# Mutating a minibinder against a Pseudomonas phosphopantetheine-binding protein

The target is a phosphopantetheine-binding protein from Pseudomonas.

Target sequence: MSLESDIQELFIAKLGSAITSKTALTDRLTDIVSLTEIIKSIENKFDVVLSDDMVAQAKTVGSLVTMVEIERDSLGRSGPRQMDY

Starting binder: NERRRRRRRLKISLRSLKRILYIALGWLRQIKDKPDKTLKKTVKNLRSNLSDAYKEVKKEADDDDDEDEVEEVEELLEKVEDLIEEILESQ

Computed backbone of the complex, before any changes:
């Protein structure tokens, strides 16, 4: 499964209906409690930490996908302190 | 039936509400520059939902141990409410 598809499925499972990578997060602002739960699910599923600042700046579902990709890449490149493989 | 109703709104901790408010503030900042005819309704619903969540959380957070975090949550809620009012005035 692609990262994008996995994240989209988390949104669809929680919010239903037509969620795509282009869906603006602010279109679902009234669902912010559920959206925050989805963010926790993303962090758990992909073993990343999404800071509150990063999430607060995200514009679309696709923005969250990109942020997860960046955090995963950052963990692999920034260094030895986590993951220890 | 009553089990399903009781499970609809999970208990929200002070820490979770703080995260929710911080994120909401950022997302509200994003939309203040984007005119949208549903925005007024959206921010009014958000205000109501956050107010209800805050009342529920504060009712259960009476101990001295939570006082600092309650204050932080109240500060964030005030900022969110101020921004919502700004958006409503601009629409």
């Amino acid at each position: 499964m692609s990262l994008e598809s996995d994240i989209q499925e988390l949104f669809i499972a929680k919010l239903g209906s037509a969620i795509t990578s282009k869906t603006a997060l602010t279109d679902r602002l009234t669902d912010i409690v559920s959206l925050t739960e989805i963010i926790k699910s993303i962090e758990n599923k992909f073993d990343v930490v999404l800071s509150d600042d990063m999430v607060a700046q995200a514009k679309t579902v696709g923005s969250l996908v990109t942020m997860v990709e960046i955090e995963r890449d950052s963990l692999g490149r920034s260094g030895p302190r986590q993951m220890d493989y | 039936n009553e089990r399903r109703r009781r499970r609809r709104r999970l208990k929200i901790s002070l820490r979770s509400l703080k995260r929710i408010l911080y994120i909401a503030l950022g997302w509200l900042r994003q939309i203040k520059d984007k005119p949208d005819k549903t925005l007024k309704k959206t921010v009014k619903n958000l205000r109501s939902n956050l107010s209800d969540a805050y009342k529920e959380v504060k009712k259960e957070a009476d101990d001295d141990d939570d006082e600092d975090e309650v204050e932080e949550v109240e500060e964030l809620l005030e900022k969110v409410e101020d921004l919502i009012e700004e958006i409503l005035e601009s629409q």

All structures and outcomes here are computed rather than measured, so real binding may differ.

## R19I+T42S

Binder R19, on helix 1, forms salt bridges with target E43 and D52, hydrogen-bonds to the L50 backbone and touches T36. Binder T42, on helix 2, rests against target L29 and T30.

With R19I+T42S, the predicted grip is far weaker, and the starting design stays. No reliable binding pose emerges, plausibly because isoleucine cannot replace arginine's charge pairing.

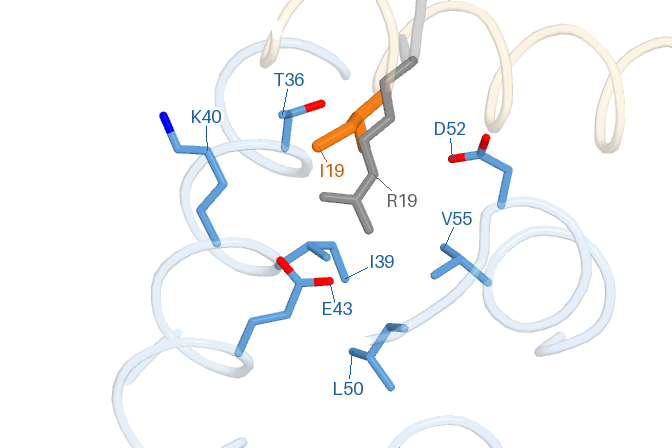
R19I near target E43, L50 and D52, with the old side chain gray, the new one orange and target residues blue. Each close-up shows one of several predicted models, with close polar atoms joined by dashes; the text goes by what most predictions agree on, which may be fewer bonds.

## L10Q+I31L

Binder loop residue L10 grazes target E37, while I31, on helix 1, contacts target T26.

The mutant complex is expected to be about as stable as before, and neither mutation is kept. Both new residues preserve those contacts, which may explain the tie, although binder I23 loses target I32.

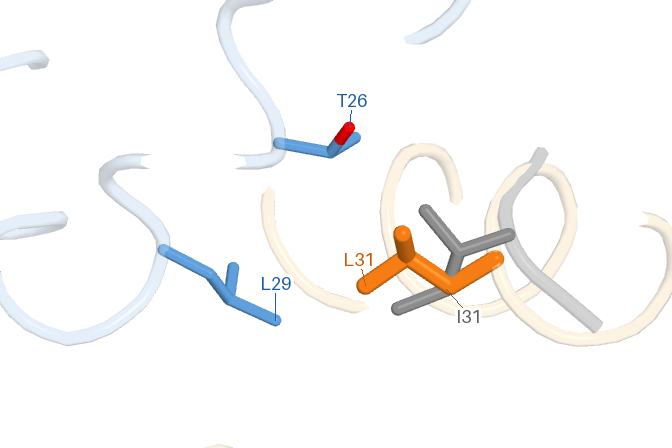
I31L beside target T26 and L29.

## I12G+L28F

Binder I12, in a loop, touches target V33, and L28, on helix 1, touches target L29.

Against the best design so far, predicted binding is worse, so the pair is dropped. F28 still reaches target L29, but G12 makes no lasting contact, and binder I23 loses target I32. Uncovering the hydrophobic V33 may contribute.

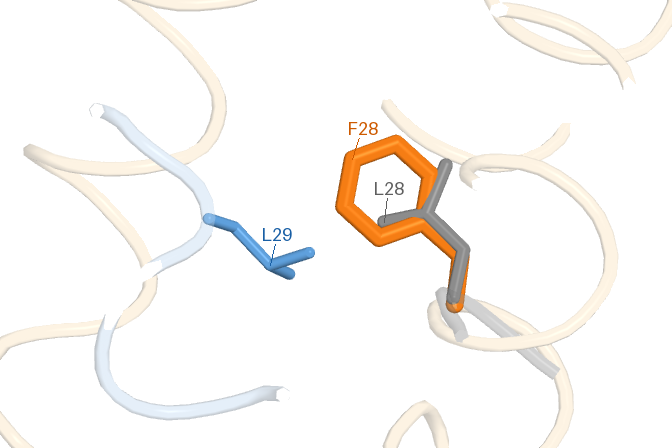
L28F beside target L29.

## G26F+L46I

Binder G26, on helix 1, brushes target A56, and L46, on helix 2, leans on target L29.

With both mutations, the modelled hold is far looser, and they are discarded. The binder cannot be placed reliably. Phenylalanine may crowd a tight gap, or isoleucine's branching may fit poorly.

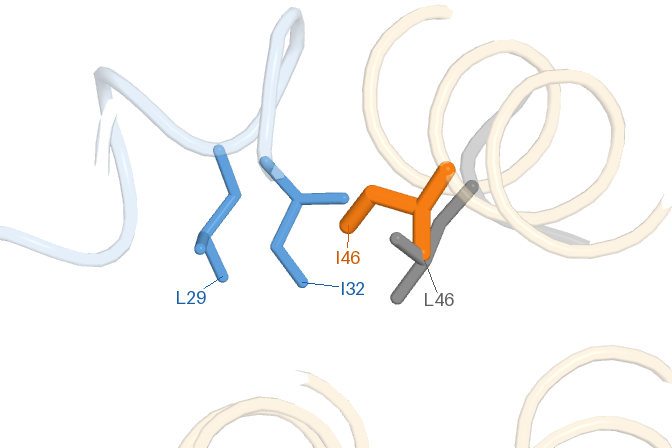
L46I near target L29 and I32.

## L10H+R19L

Binder L10 skims target E37, while R19 pairs with target E43 and D52.

If the binder acquires L10H+R19L, the complex is predicted to be much less stable, so neither stays. The pose is uncertain, perhaps because leucine leaves the target's acids without a partner.

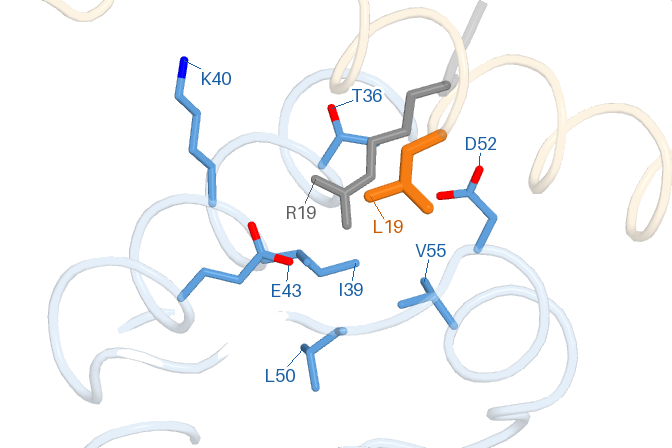
R19L near target E43, L50 and D52.

## I23N+A24M

On binder helix 1, I23 contacts target I32 and V55, and A24 just reaches I32.

This mutant's computed binding falls far below the best design so far, and it is dropped. No convincing pose remains. Polar asparagine probably suits this greasy patch poorly, and methionine may be too large.

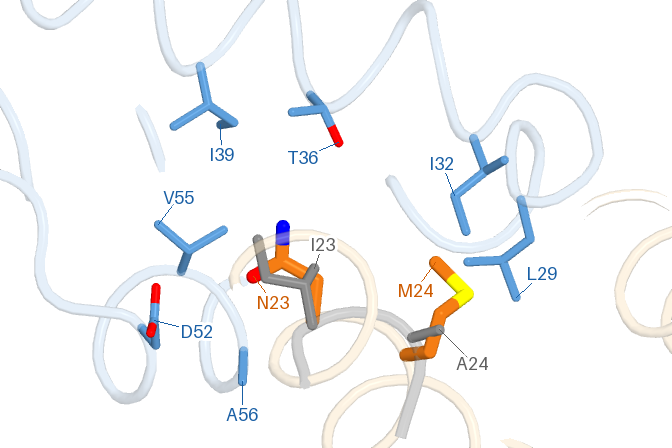
I23N+A24M near target I32 and V55.

## R19L+Y22I

Binder R19 bridges to target E43 and D52. Y22, one turn along, lies against target D52 and D53, hydrogen-bonding to the latter.

With R19L+Y22I, the binder is predicted to hold far less firmly, and the pair is rejected. Its placement is unresolved, possibly because both polar partners of this acidic patch are gone.

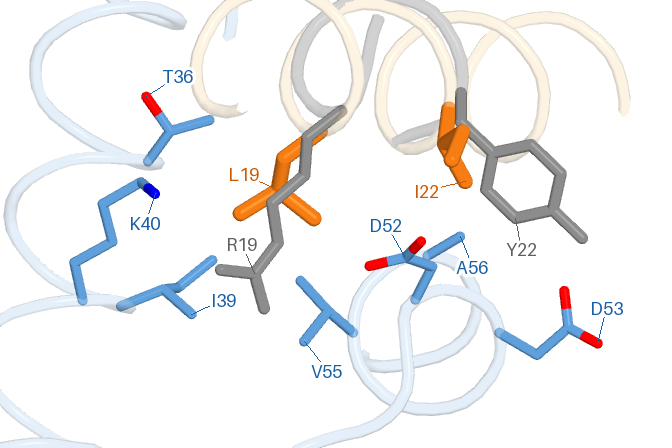
R19L+Y22I near target D52, D53 and V55.

## L28M+L46R

Binder L28 and L46 both press against target L29.

With these mutations, the expected complex is far less stable, so both are discarded. There is no dependable pose, but burying arginine's charge against a leucine could be costly.

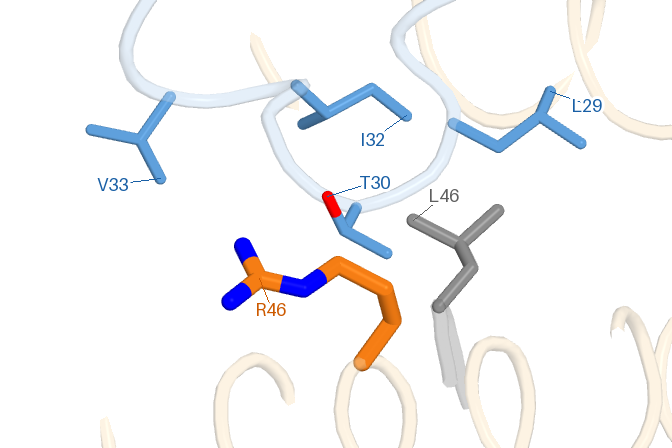
L46R near target L29, T30 and I32.

## I20A+E60K

Binder I20, on helix 1, covers target I32, V33 and T36. E60, on helix 2, has no consistent target contact.

Predicted binding roughly matches the best design so far, which stays. A20 only grazes target I32 and T36, and K60 remains uninvolved. The contacts do not explain why the lost packing costs so little.

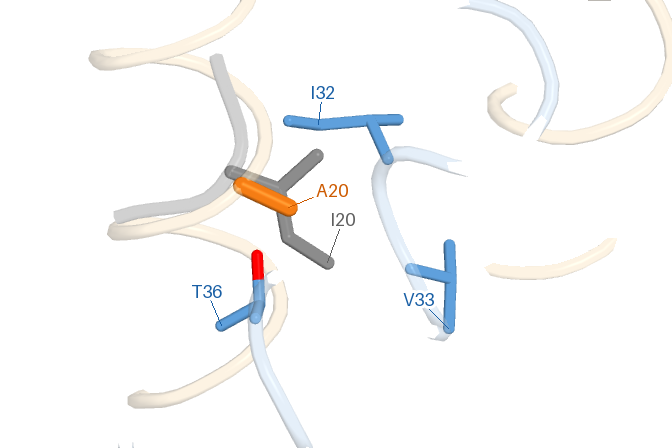
I20A beside target I32, V33 and T36.

## W27L+N45E

Binder W27, on helix 1, spans target L25, T26, L29, I32, L35 and A56 and hydrogen-bonds to the V55 backbone. Binder N45, on helix 2, touches target T30.

With W27L+N45E, the modelled grip is about as firm, and the pair is not adopted. L27 retains target L25, T26 and L29, and E45 retains T30. Binder A24 now meets target I32, perhaps offsetting the lost ring.

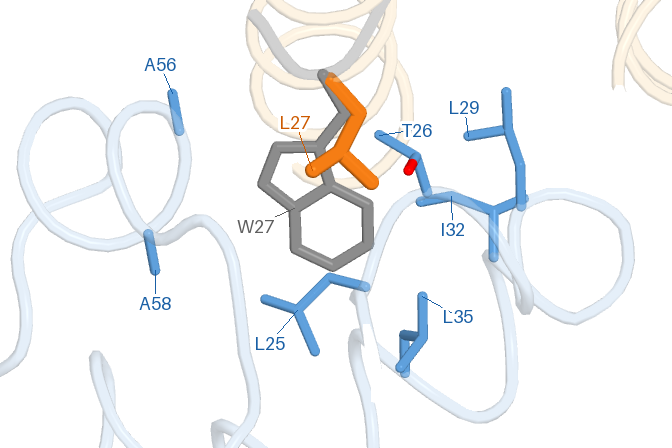
W27L near target L25, T26, L29 and I32.

## R19L+I23L

Binder R19 engages target E43 and D52, while I23 sits against target I32 and V55.

The resulting complex is predicted to be far less stable, and the mutant is dropped. No clear pose emerges. Losing the salt bridges seems a likelier cause than the conservative swap at 23.

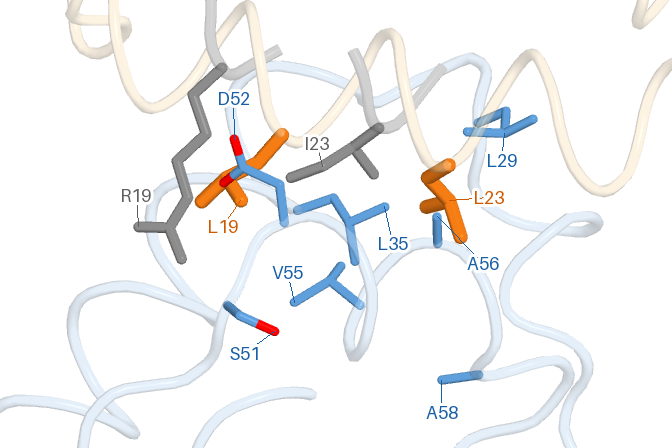
R19L+I23L near target L35, D52 and V55.

## S16G+R19A

Binder S16, on helix 1, hydrogen-bonds to target K40, near R19's salt bridges with target E43 and D52.

Computed binding is far worse than for the best design so far, which stays. The pose is unreliable. Both mutations remove polar groups, and glycine may also loosen the helix.

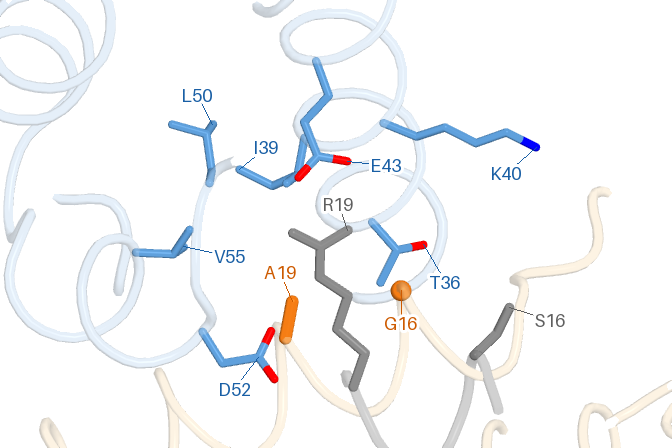
S16G+R19A near target K40, E43 and D52.

## W27L+N49I

Binder W27 covers the hydrophobic patch around target L29, and N49, on helix 2, hydrogen-bonds to the backbone of target T30.

With W27L+N49I, the binder is predicted to hold more firmly, making this the best design so far. L27 contacts target L25, T26 and L29, I49 rests on T30, and binder A24 gains target I32. Since W27L+N45E only ties, nonpolar packing at 49 may be the difference, though neither mutation is tested alone.

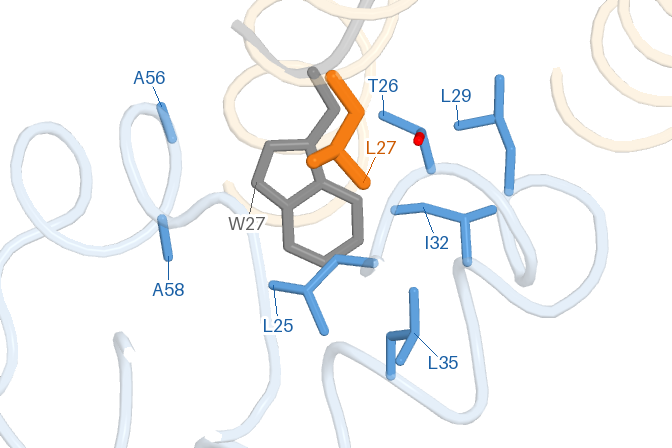
W27L beside target L25, T26 and L29.

## Y22M+Q30R

Binder Y22 now touches target D52, D53 and A56, hydrogen-bonding to D53. Q30, also on helix 1, touches target T26 and K59 and hydrogen-bonds to the A56 and A58 backbones.

The complex is expected to be about as stable, so neither mutation is kept. M22 retains only target D52, while R30 keeps K59 and the backbone bonds. Binder L28 loses target L29, but binder I23, L27 and L39 gain target D52, A56 and T26 respectively, possibly balancing the losses.

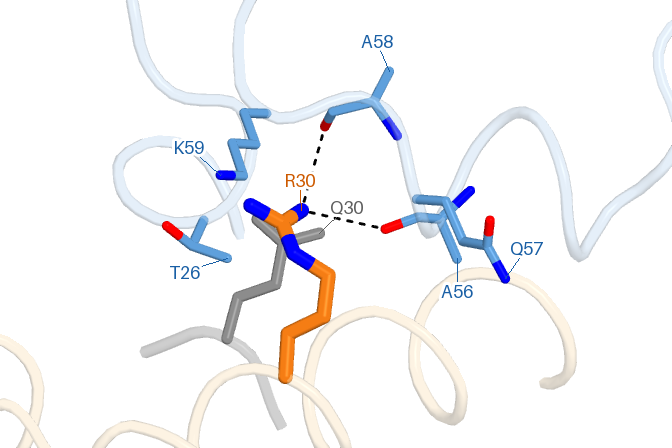
Q30R near target A56, A58 and K59.

## R19H+A24Y

Binder R19 pairs with target E43 and D52, and A24 nestles against target I32.

Predicted binding is far poorer than for the best design so far, and the pair is discarded. No trustworthy pose results. Histidine is probably too short and weakly charged, and tyrosine may crowd the interface.

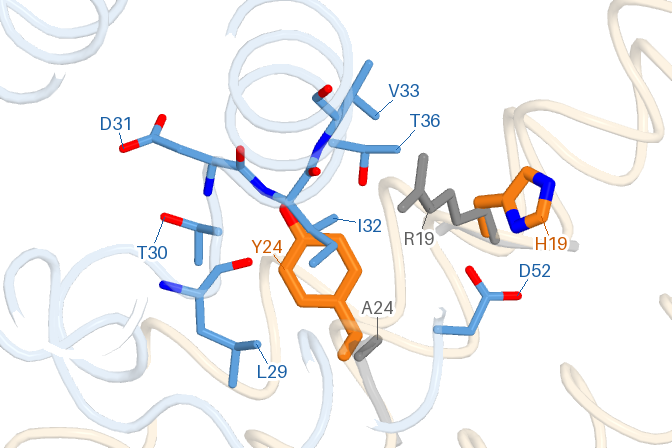
R19H+A24Y laid onto the earlier design's pose, near target I32, T36 and D52.

## Y22I+I23L

Binder Y22 contacts target D52, D53 and A56, while I23 contacts target I32 and V55.

With Y22I+I23L, the modelled hold is firmer, and both join the best design so far. I22 trades target D53 for V55, and L23 adds target L35. Better hydrophobic fit may outweigh the lost binder-to-target contacts: R19 to T36, L28 to L29 and Q30 to A56. Both mutations fare badly alongside R19L, which points to arginine's loss in those earlier mutants.

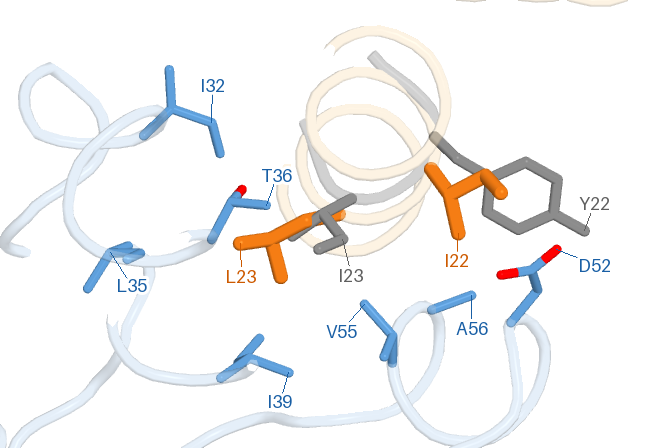
Y22I+I23L near target I32, L35, V55 and A56.

## R19D+I22D

Binder R19 bridges to target E43 and D52, and I22 lies against target D52, V55 and A56.

With both aspartates, the complex is expected to be far less stable, so they are rejected. The binder finds no settled pose, likely because the target's acids repel them.

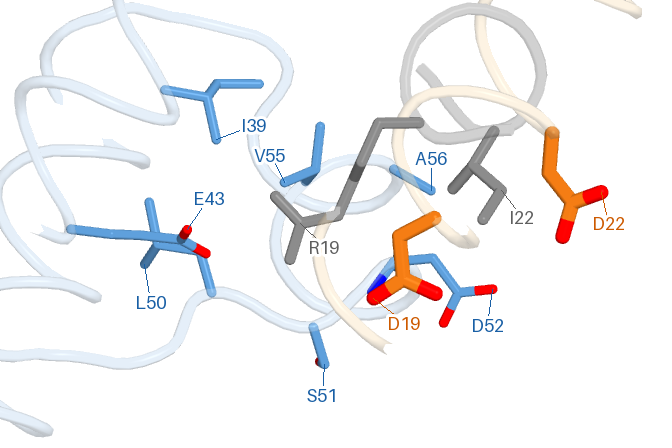
R19D+I22D near target E43, D52 and V55.

## I12F+R19I

Binder I12 touches target V33, while R19 engages target E43, D52, V55 and the L50 backbone.

Computed binding falls far short of the best design so far, which stays. F12 keeps target V33, but I19 touches only target T36 and K40, and binder A24 loses target I32. New links from binder S16 to target K40 and binder K18 to target D52 apparently cannot replace arginine's network.

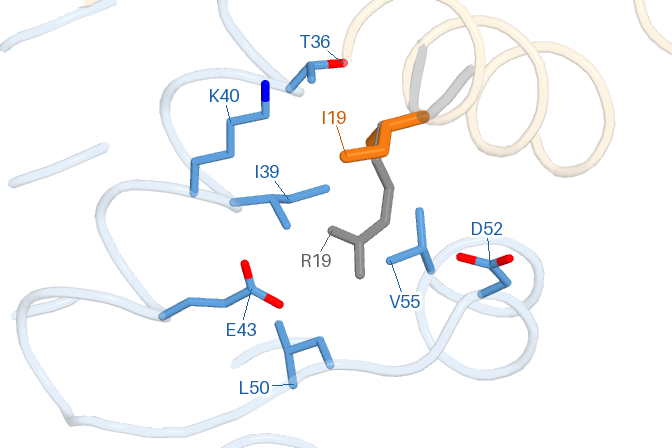
R19I near target T36, K40, E43 and D52.

## K18R+L77Y

Binder K18, on helix 1, only brushes target D52. L77, on helix 3, has no stable target contact.

With K18R+L77Y, the predicted grip is firmer, and both are kept. R18 forms a salt bridge with target D52, while Y77 stays off the interface. Binder Q30 loses target T26, and binder E72 approaches the like-charged D52. The new bridge plausibly explains the gain, though Y77 could help indirectly.

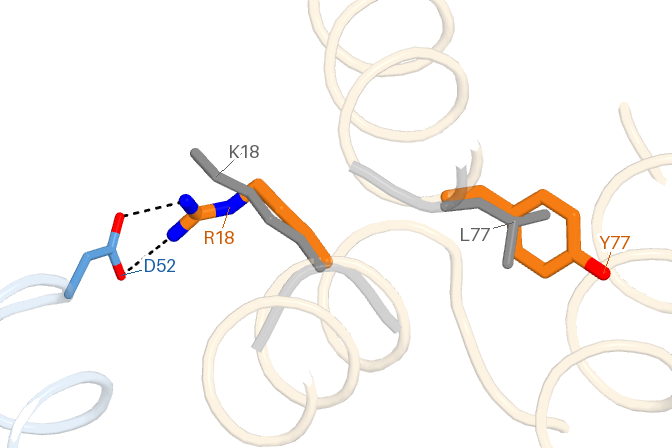
K18R+L77Y, shown with target D52.

## What this target wants

The best design overall carries K18R+Y22I+I23L+W27L+N49I+L77Y. It is predicted to bind far better than the start, with a confidently modelled interface.

Final binder: NERRRRRRRLKISLRSLRRILILALGLLRQIKDKPDKTLKKTVKNLRSILSDAYKEVKKEADDDDDEDEVEEVEELYEKVEDLIEEILESQ

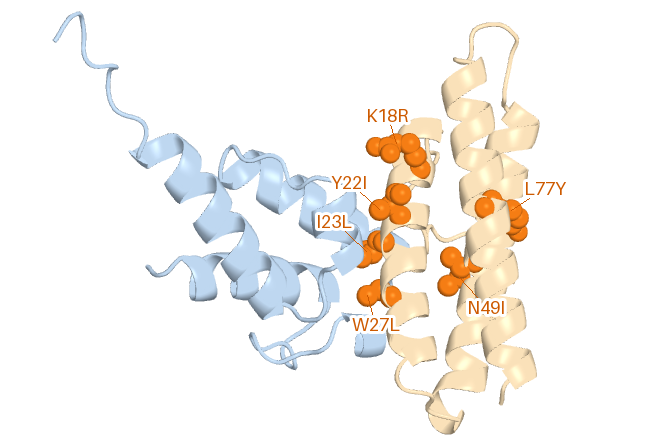
The final complex, with the target pale blue, the binder pale orange and changed side chains as orange spheres.

The predictions favor arginine at binder position 19, reaching target E43, D52 and the L50 backbone. Every mutant replacing it fares far worse, although each carries a second mutation. Another arginine at 18 appears to suit the same acidic patch.

Elsewhere, they favor medium-sized hydrophobic side chains: isoleucine at 22 against target V55 and A56, leucine at 23 against I32, L35, I39 and V55, leucines at 27 and 46 against L29, and isoleucine at 49 against T30. Binder positions 20, 30 and 31 seem more forgiving.

The paired mutations suggest avoiding acids at binder positions 19 and 22, polar or charged residues at 23 and 46, and bulky side chains at 24 and 26.